Biochemist: The starting design is a nanobody against a plant non-specific lipid-transfer protein.

Target: MGRSGKAKVGLMMLLLTVSMLLPRHRVGAAITCEQVTYLLIPCISYGVFGGTVAPSCCTGIKTLDAAAKTTEDRRKKCNCIKEGAAKIPGLNYDRVNEIPAKCGTTCPYKVTPDVDCSKVN

Starting design: QVQLVESGGGLVQPGGSLRLSCAASGREGSFFFILINAWFRQAPGQGLEAVATILLADGTTYYADSVKGRFTISRDNSKNTLYLQMNSLRAEDTAVYYCAALVFLPGLSSYWGQGTLVTVSS

Co-folded model of the target and the binder:
Amino acid sequence: MGRSGKAKVGLMMLLLTVSMLLPRHRVGAAITCEQVTYLLIPCISYGVFGGTVAPSCCTGIKTLDAAAKTTEDRRKKCNCIKEGAAKIPGLNYDRVNEIPAKCGTTCPYKVTPDVDCSKVN
Amino acid sequence: QVQLVESGGGLVQPGGSLRLSCAASGREGSFFFILINAWFRQAPGQGLEAVATILLADGTTYYADSVKGRFTISRDNSKNTLYLQMNSLRAEDTAVYYCAALVFLPGLSSYWGQGTLVTVSS
Repeated sequence: MGRSGKAKVGLMMLLLTVSMLLPRHRVGAAITCEQVTYLLIPCISYGVFGGTVAPSCCTGIKTLDAAAKTTEDRRKKCNCIKEGAAKIPGLNYDRVNEIPAKCGTTCPYKVTPDVDCSKVN
Repeated sequence: QVQLVESGGGLVQPGGSLRLSCAASGREGSFFFILINAWFRQAPGQGLEAVATILLADGTTYYADSVKGRFTISRDNSKNTLYLQMNSLRAEDTAVYYCAALVFLPGLSSYWGQGTLVTVSS
């Protein structure tokens, strides 16, 4: 293999540009509040009533956590949760914050009416 | 938009039963049942209390402790209708009952019915 350095650099640039042109359709590549809401709707009733966390709530959280791979994704998720929670009459934020542990996961921030999602990494 | 209309309220004696209905109609009527469907109530001089919810995704139901075992939430997809069966009614169940389709997206508002009065008294 006696390829010149210019040809090697050109191939690397082509591979980078092709990679950037391929559809990047991972779950949450552009996390939207519609997606966050859809996945977390099953969790809301526990926040309001307590009792047992629905299995679909835990599935939704895990799916969303797996999709939120970048800081931008995790900040968007945080903002969507913050804004959505504010619309739920009777929501108990202490119960909301119990949910990750009850589903066997962790959340590095507390969901509160005034959480600063710009500090989420 | 979605219109929610409650019916089935009235005067009933303690220990009696009522069934409330909430019919969803309008351009997005079938969309109503993708959201959280819930019953709320407001007793005279009291704040709004969440009574029951039903999750479309897996059919899970939730109830306030004050009504658990006495009230049953259900829905009929063919009629776009949410129900609340209220058994063993007590005076403290007296309230205006509202159905709701809760929306948790920025820039959108939840849908509420106008309310139906339930009075439980001798």

How does it sit?

Structural biologist: Every structure and binding effect here is computed rather than measured. Numbering runs sequentially along each chain, not by an antibody scheme.

In the binder's CDR3, F104 lies against target T37, I41, I44, K87 and I88, while the L105 and L108 backbones hydrogen-bond to target K87. CDR1's I36 meets target I41 and I44. Binder A50, T53, Y62 and A64 surround target F49, and framework F40 and W112 rest on target P89.

Biochemist: How does the binder mutation F104I compare with the start?

Structural biologist: It is predicted to roughly match it, so the start remains the running best. Isoleucine keeps target T37, K87 and I88 but loses I41 and I44, suggesting that a smaller hydrophobic side chain suffices here.

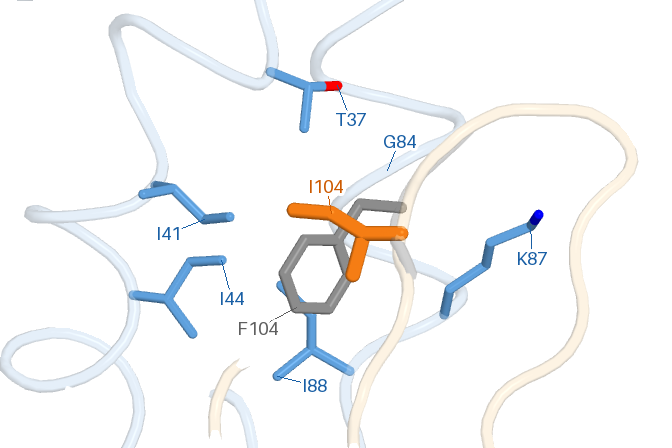
F104I with target T37, I41, I44, K87 and I88, showing the old side chain in gray, the new in orange and target residues in blue. These views use one predicted model apiece and draw its polar contacts as dashes; the text goes by what most predictions agree on, which may be fewer bonds.

Biochemist: For F104V, which way does binding move?

Structural biologist: No real change is predicted, and the running best stays. Valine retains only target T37 and I88, yet that reduced nonpolar contact is apparently enough.

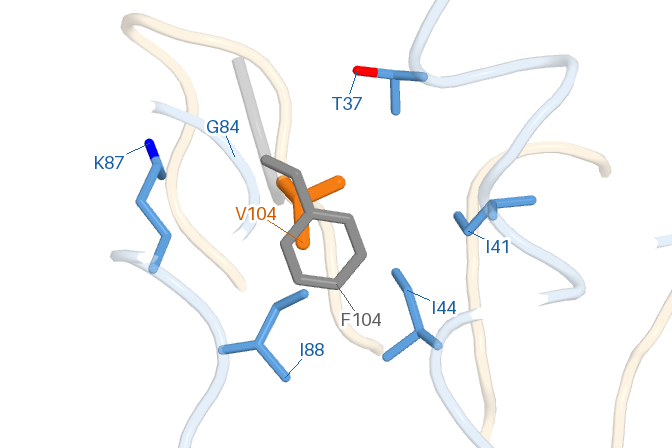
F104V with target T37, I41, I44, K87 and I88.

Biochemist: Is G107E bad news for binding?

Structural biologist: Yes, predicted binding is worse. Binder G107 only grazes target K87, and the mutant cannot be placed reliably. Glutamate may crowd CDR3 or resist a backbone shape that glycine allows.

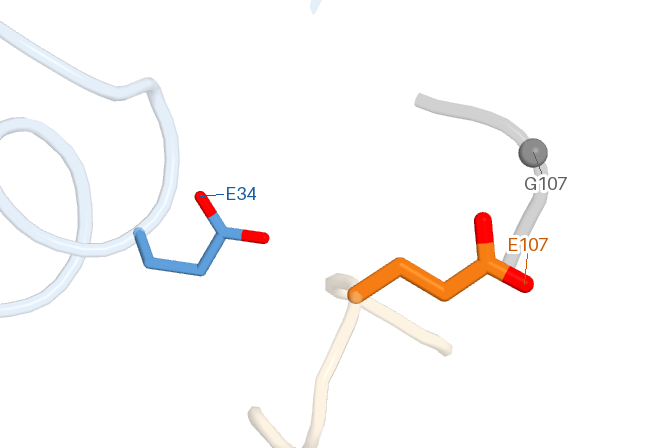
G107E overlaid on the earlier pose, with target E34.

Biochemist: With F104N, is binding tightened or loosened?

Structural biologist: Loosened, by the prediction. The ring's contacts give way to an uncertain pose. Since valine is tolerated, polarity is a likelier cause than size: an amide finds few hydrogen-bond partners among the target's isoleucines.

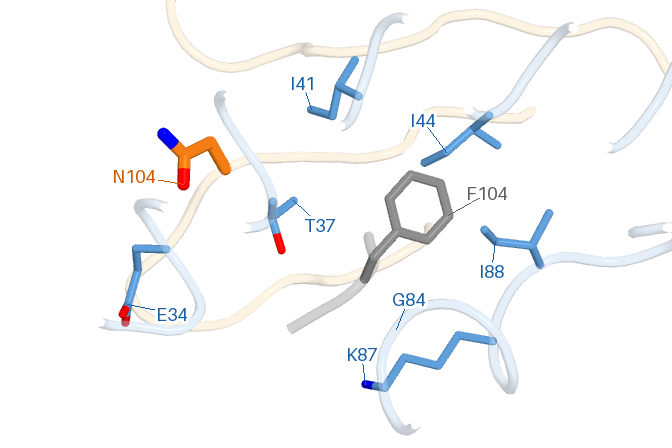
F104N overlaid on the earlier pose, with target T37, I41, I44, K87 and I88.

Biochemist: Does L102F reduce affinity?

Structural biologist: Yes, computed affinity decreases. Binder L102 has no consistent target contact, and the mutant has no dependable pose, so contacts don't explain it. Perhaps the ring disturbs CDR3's own packing.

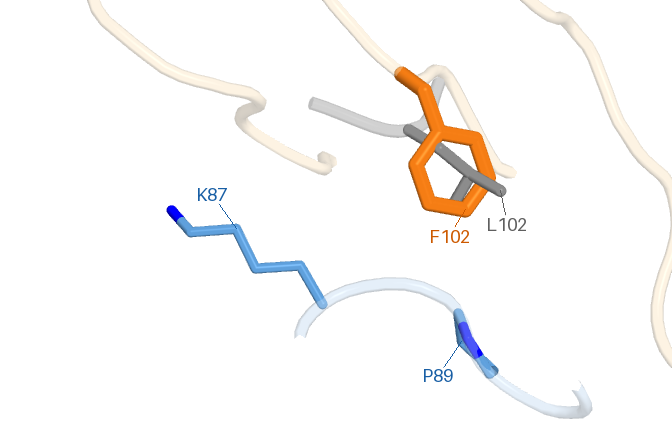
L102F overlaid on the earlier pose, with target K87 and P89.

Biochemist: How does G107Y compare with the running best?

Structural biologist: It is predicted to underperform. Glycine brushes target K87, whereas the tyrosine mutant finds no convincing placement. An uncharged ring fails as glutamate does, which points toward bulk or backbone geometry rather than charge.

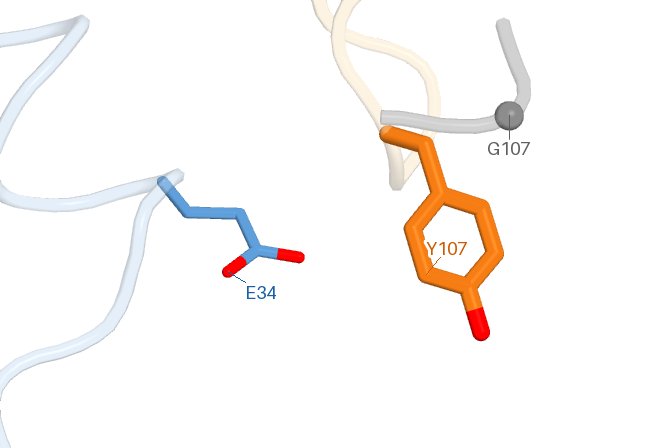
G107Y overlaid on the earlier pose, with target E34.

Biochemist: For A57R, which way does binding move?

Structural biologist: Sharply upward in the prediction, making this the running best. Alanine makes no lasting contact, but arginine reaches from CDR2 to lie against target Y38 and P42 and hydrogen-bond to the Y38 backbone. Binder L55 also gains target I41. Arginine plausibly suits this spot because its long hydrocarbon stem can pack against rings while its tip donates hydrogen bonds.

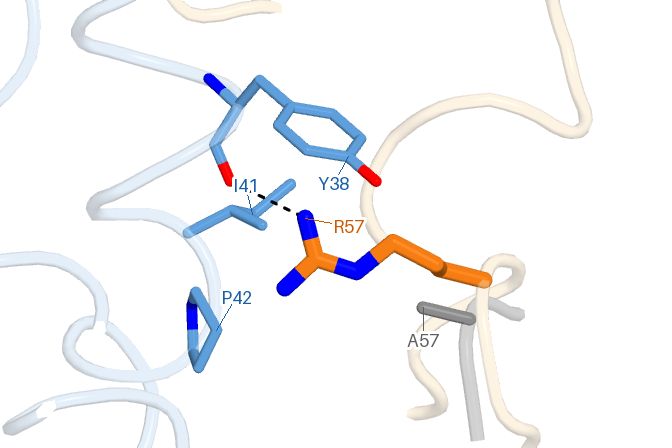
A57R with target Y38, I41 and P42, the old binder overlaid on the new pose.

Biochemist: With A57R carried forward, is G107R bad news?

Structural biologist: Yes, predicted binding is far worse. Neither residue holds a steady target contact here, but the binder shifts. Its F104 loses target I41, I44 and I88 and gains E34, while its S110 gains a hydrogen bond to the target K87 backbone. That looks like poor compensation for the lost hydrophobic packing.

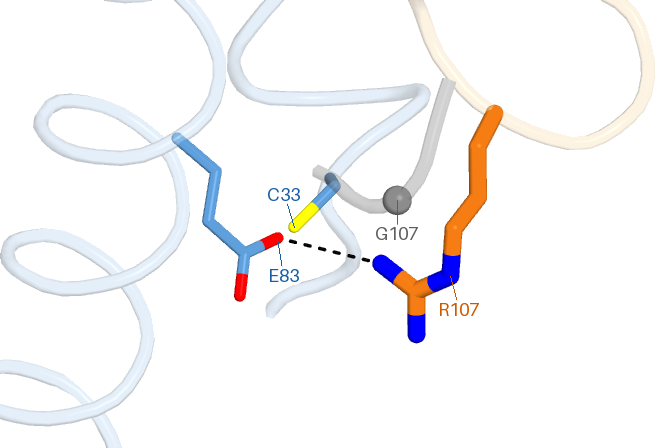
G107R with target C33 and E83, the old binder overlaid on the new pose.

Biochemist: Does V103W tighten or loosen binding?

Structural biologist: It is expected to loosen it greatly. Both valine and tryptophan merely skim target K87, so contacts leave the loss unexplained. The large indole may strain the loop beside binder F104.

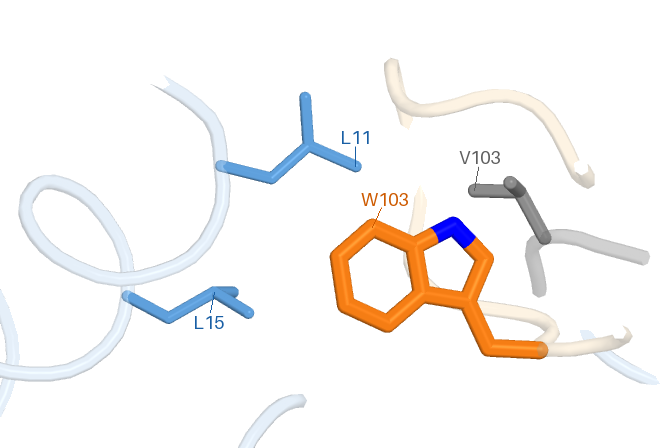
V103W with target L11 and L15.

Biochemist: Does F104N reduce affinity with A57R present?

Structural biologist: Yes, modelled affinity drops steeply. Phenylalanine here covers target T37, I41, I44 and I88, while asparagine leaves the pose unresolved. Binder R57 apparently cannot offset a polar residue on that patch.

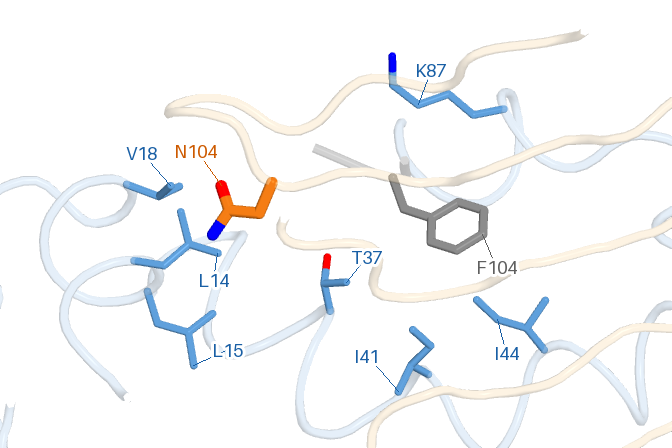
F104N overlaid on the earlier pose, with target residues including T37, I41, I44 and K87.

Biochemist: How does S30Y compare with the running best?

Structural biologist: It is predicted to outperform it, so S30Y/A57R becomes the running best. In CDR1, serine has no regular target contact, and tyrosine only brushes target E34. Binder T53 even loses its hydrogen bond to target S45. The contacts don't account for the gain.

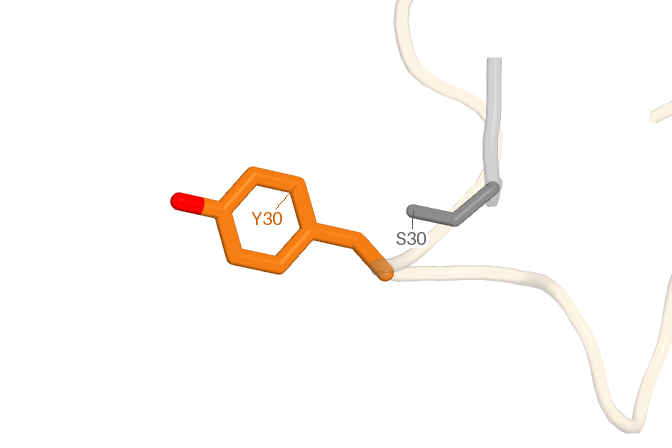
S30Y with the old binder overlaid on the new pose and no target residue near enough to draw.

Biochemist: Adding Y62W to S30Y/A57R, which way does binding move?

Structural biologist: Steeply downward, as modelled. Tyrosine in CDR2 rests on target S45 and F49, whereas tryptophan hardly reaches target G50. The pose moves, separating binder F40 from target P89, binder A64 from target F49, and binder F104 from target T37. The larger ring probably fits badly enough to disturb distant contacts.

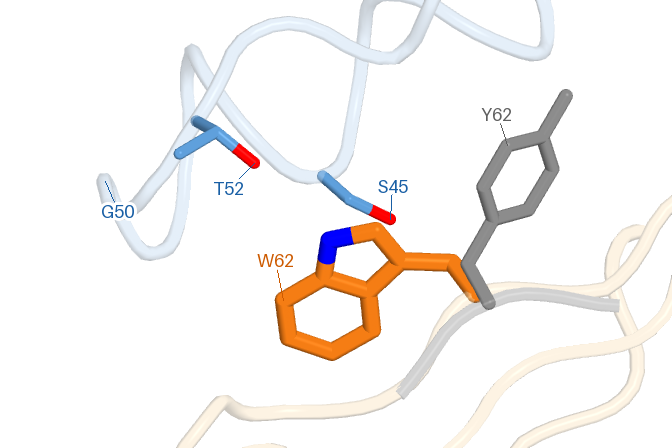
Y62W with target S45, G50 and T52, the old binder overlaid on the new pose.

Biochemist: Is L35E bad news for binding?

Structural biologist: Yes, a large loss is predicted. This CDR1 leucine only grazes target I41, while glutamate packs against it in a shifted pose. More contact need not help: a carboxylate against isoleucine probably sheds water without gaining a polar partner.

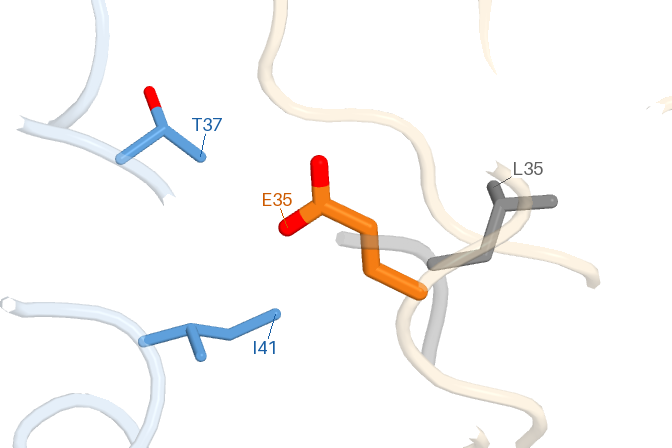
L35E with target T37 and I41, the old binder overlaid on the new pose.

Biochemist: On S30Y/A57R, does F104N tighten or loosen binding?

Structural biologist: It loosens predicted binding severely. Asparagine gives up target T37, I41, I44 and I88 for a faint touch on E34. As the binder shifts, its L35, L55 and L108 gain target I41, P42 and T37 respectively. However, binder L105 loses target E34 and its backbone hydrogen bond to target K87, and binder P106 leaves target C33. A hydrophobic residue at 104 seems to hold its neighbours in place.

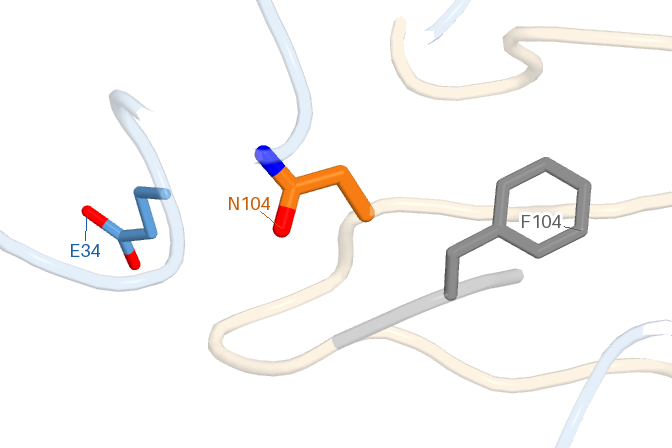
F104N with target E34, the old binder overlaid on the new pose.

Biochemist: Does P106G reduce affinity?

Structural biologist: Yes, computed affinity falls a long way. Proline sits against target C33 and E83, and the mutant has no trustworthy pose. Glycine removes both a packing surface and a backbone restraint, and either could matter.

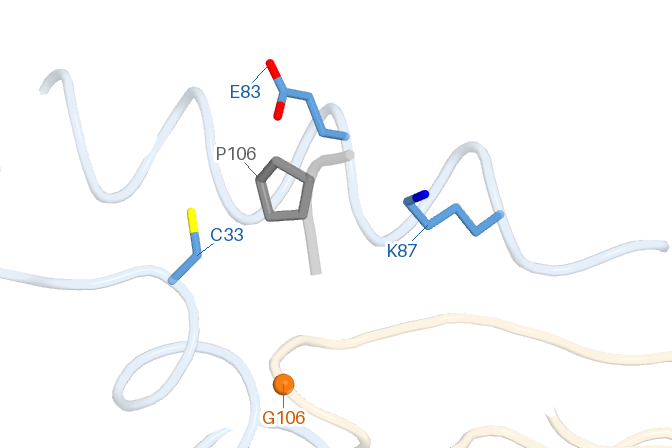
P106G overlaid on the earlier pose, with target C33, E83 and K87.

Biochemist: How does G107R on S30Y/A57R compare with the running best?

Structural biologist: It is predicted to underperform by a wide margin. Glycine lightly touches target K87, but the mutant cannot be placed with confidence. Acidic, aromatic and basic replacements all lose, suggesting that the loop needs glycine's small size or backbone freedom.

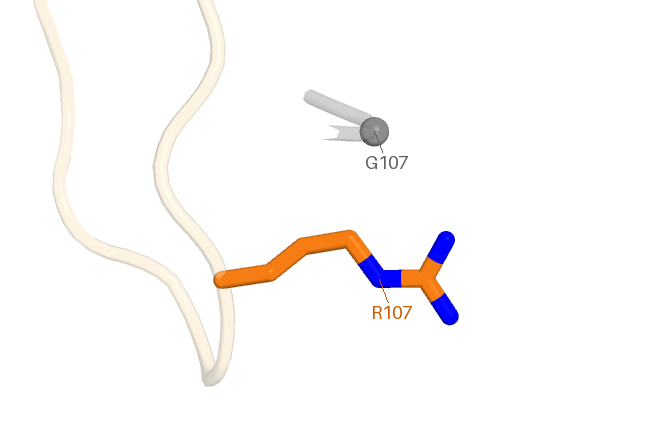
G107R overlaid on the earlier pose, with no target residue near enough to draw.

Biochemist: Which design is best overall?

Structural biologist: S30Y/A57R, which is predicted to bind far better than the start, with a confidently modelled interface.

Final design: QVQLVESGGGLVQPGGSLRLSCAASGREGYFFFILINAWFRQAPGQGLEAVATILLRDGTTYYADSVKGRFTISRDNSKNTLYLQMNSLRAEDTAVYYCAALVFLPGLSSYWGQGTLVTVSS

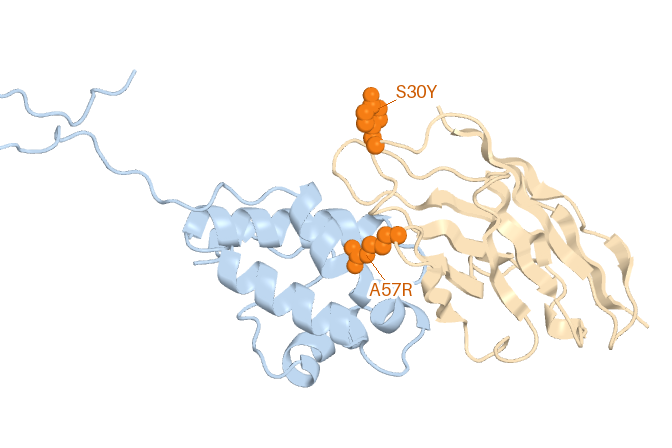
The whole final complex, with the target pale blue, the binder pale orange and the S30Y/A57R side chains as orange spheres.

Biochemist: What does this target want from a binder?

Structural biologist: The predictions favor hydrophobic cover over target T37, I41, I44 and I88, supplied by binder F104 with help from I34 and I36. Isoleucine or valine also serves at 104, at least in the starting design. Nearby, they favor keeping binder P106 and G107, with the L105 and L108 backbones hydrogen-bonded to target K87.

In CDR2, they favor arginine at 57, reaching target Y38 and P42, and tyrosine at 62, against target S45 and F49. Binder A50, T53 and A64 also meet target F49, and framework F40 and W112 cover target P89, though no mutant tests these positions. Tyrosine is preferred to serine at binder position 30, for unclear reasons.

On the binder, the predictions argue against a polar amide at 104, a negative charge at 35, replacing P106 or G107, and bulkier aromatic side chains at 62, 102 or 103.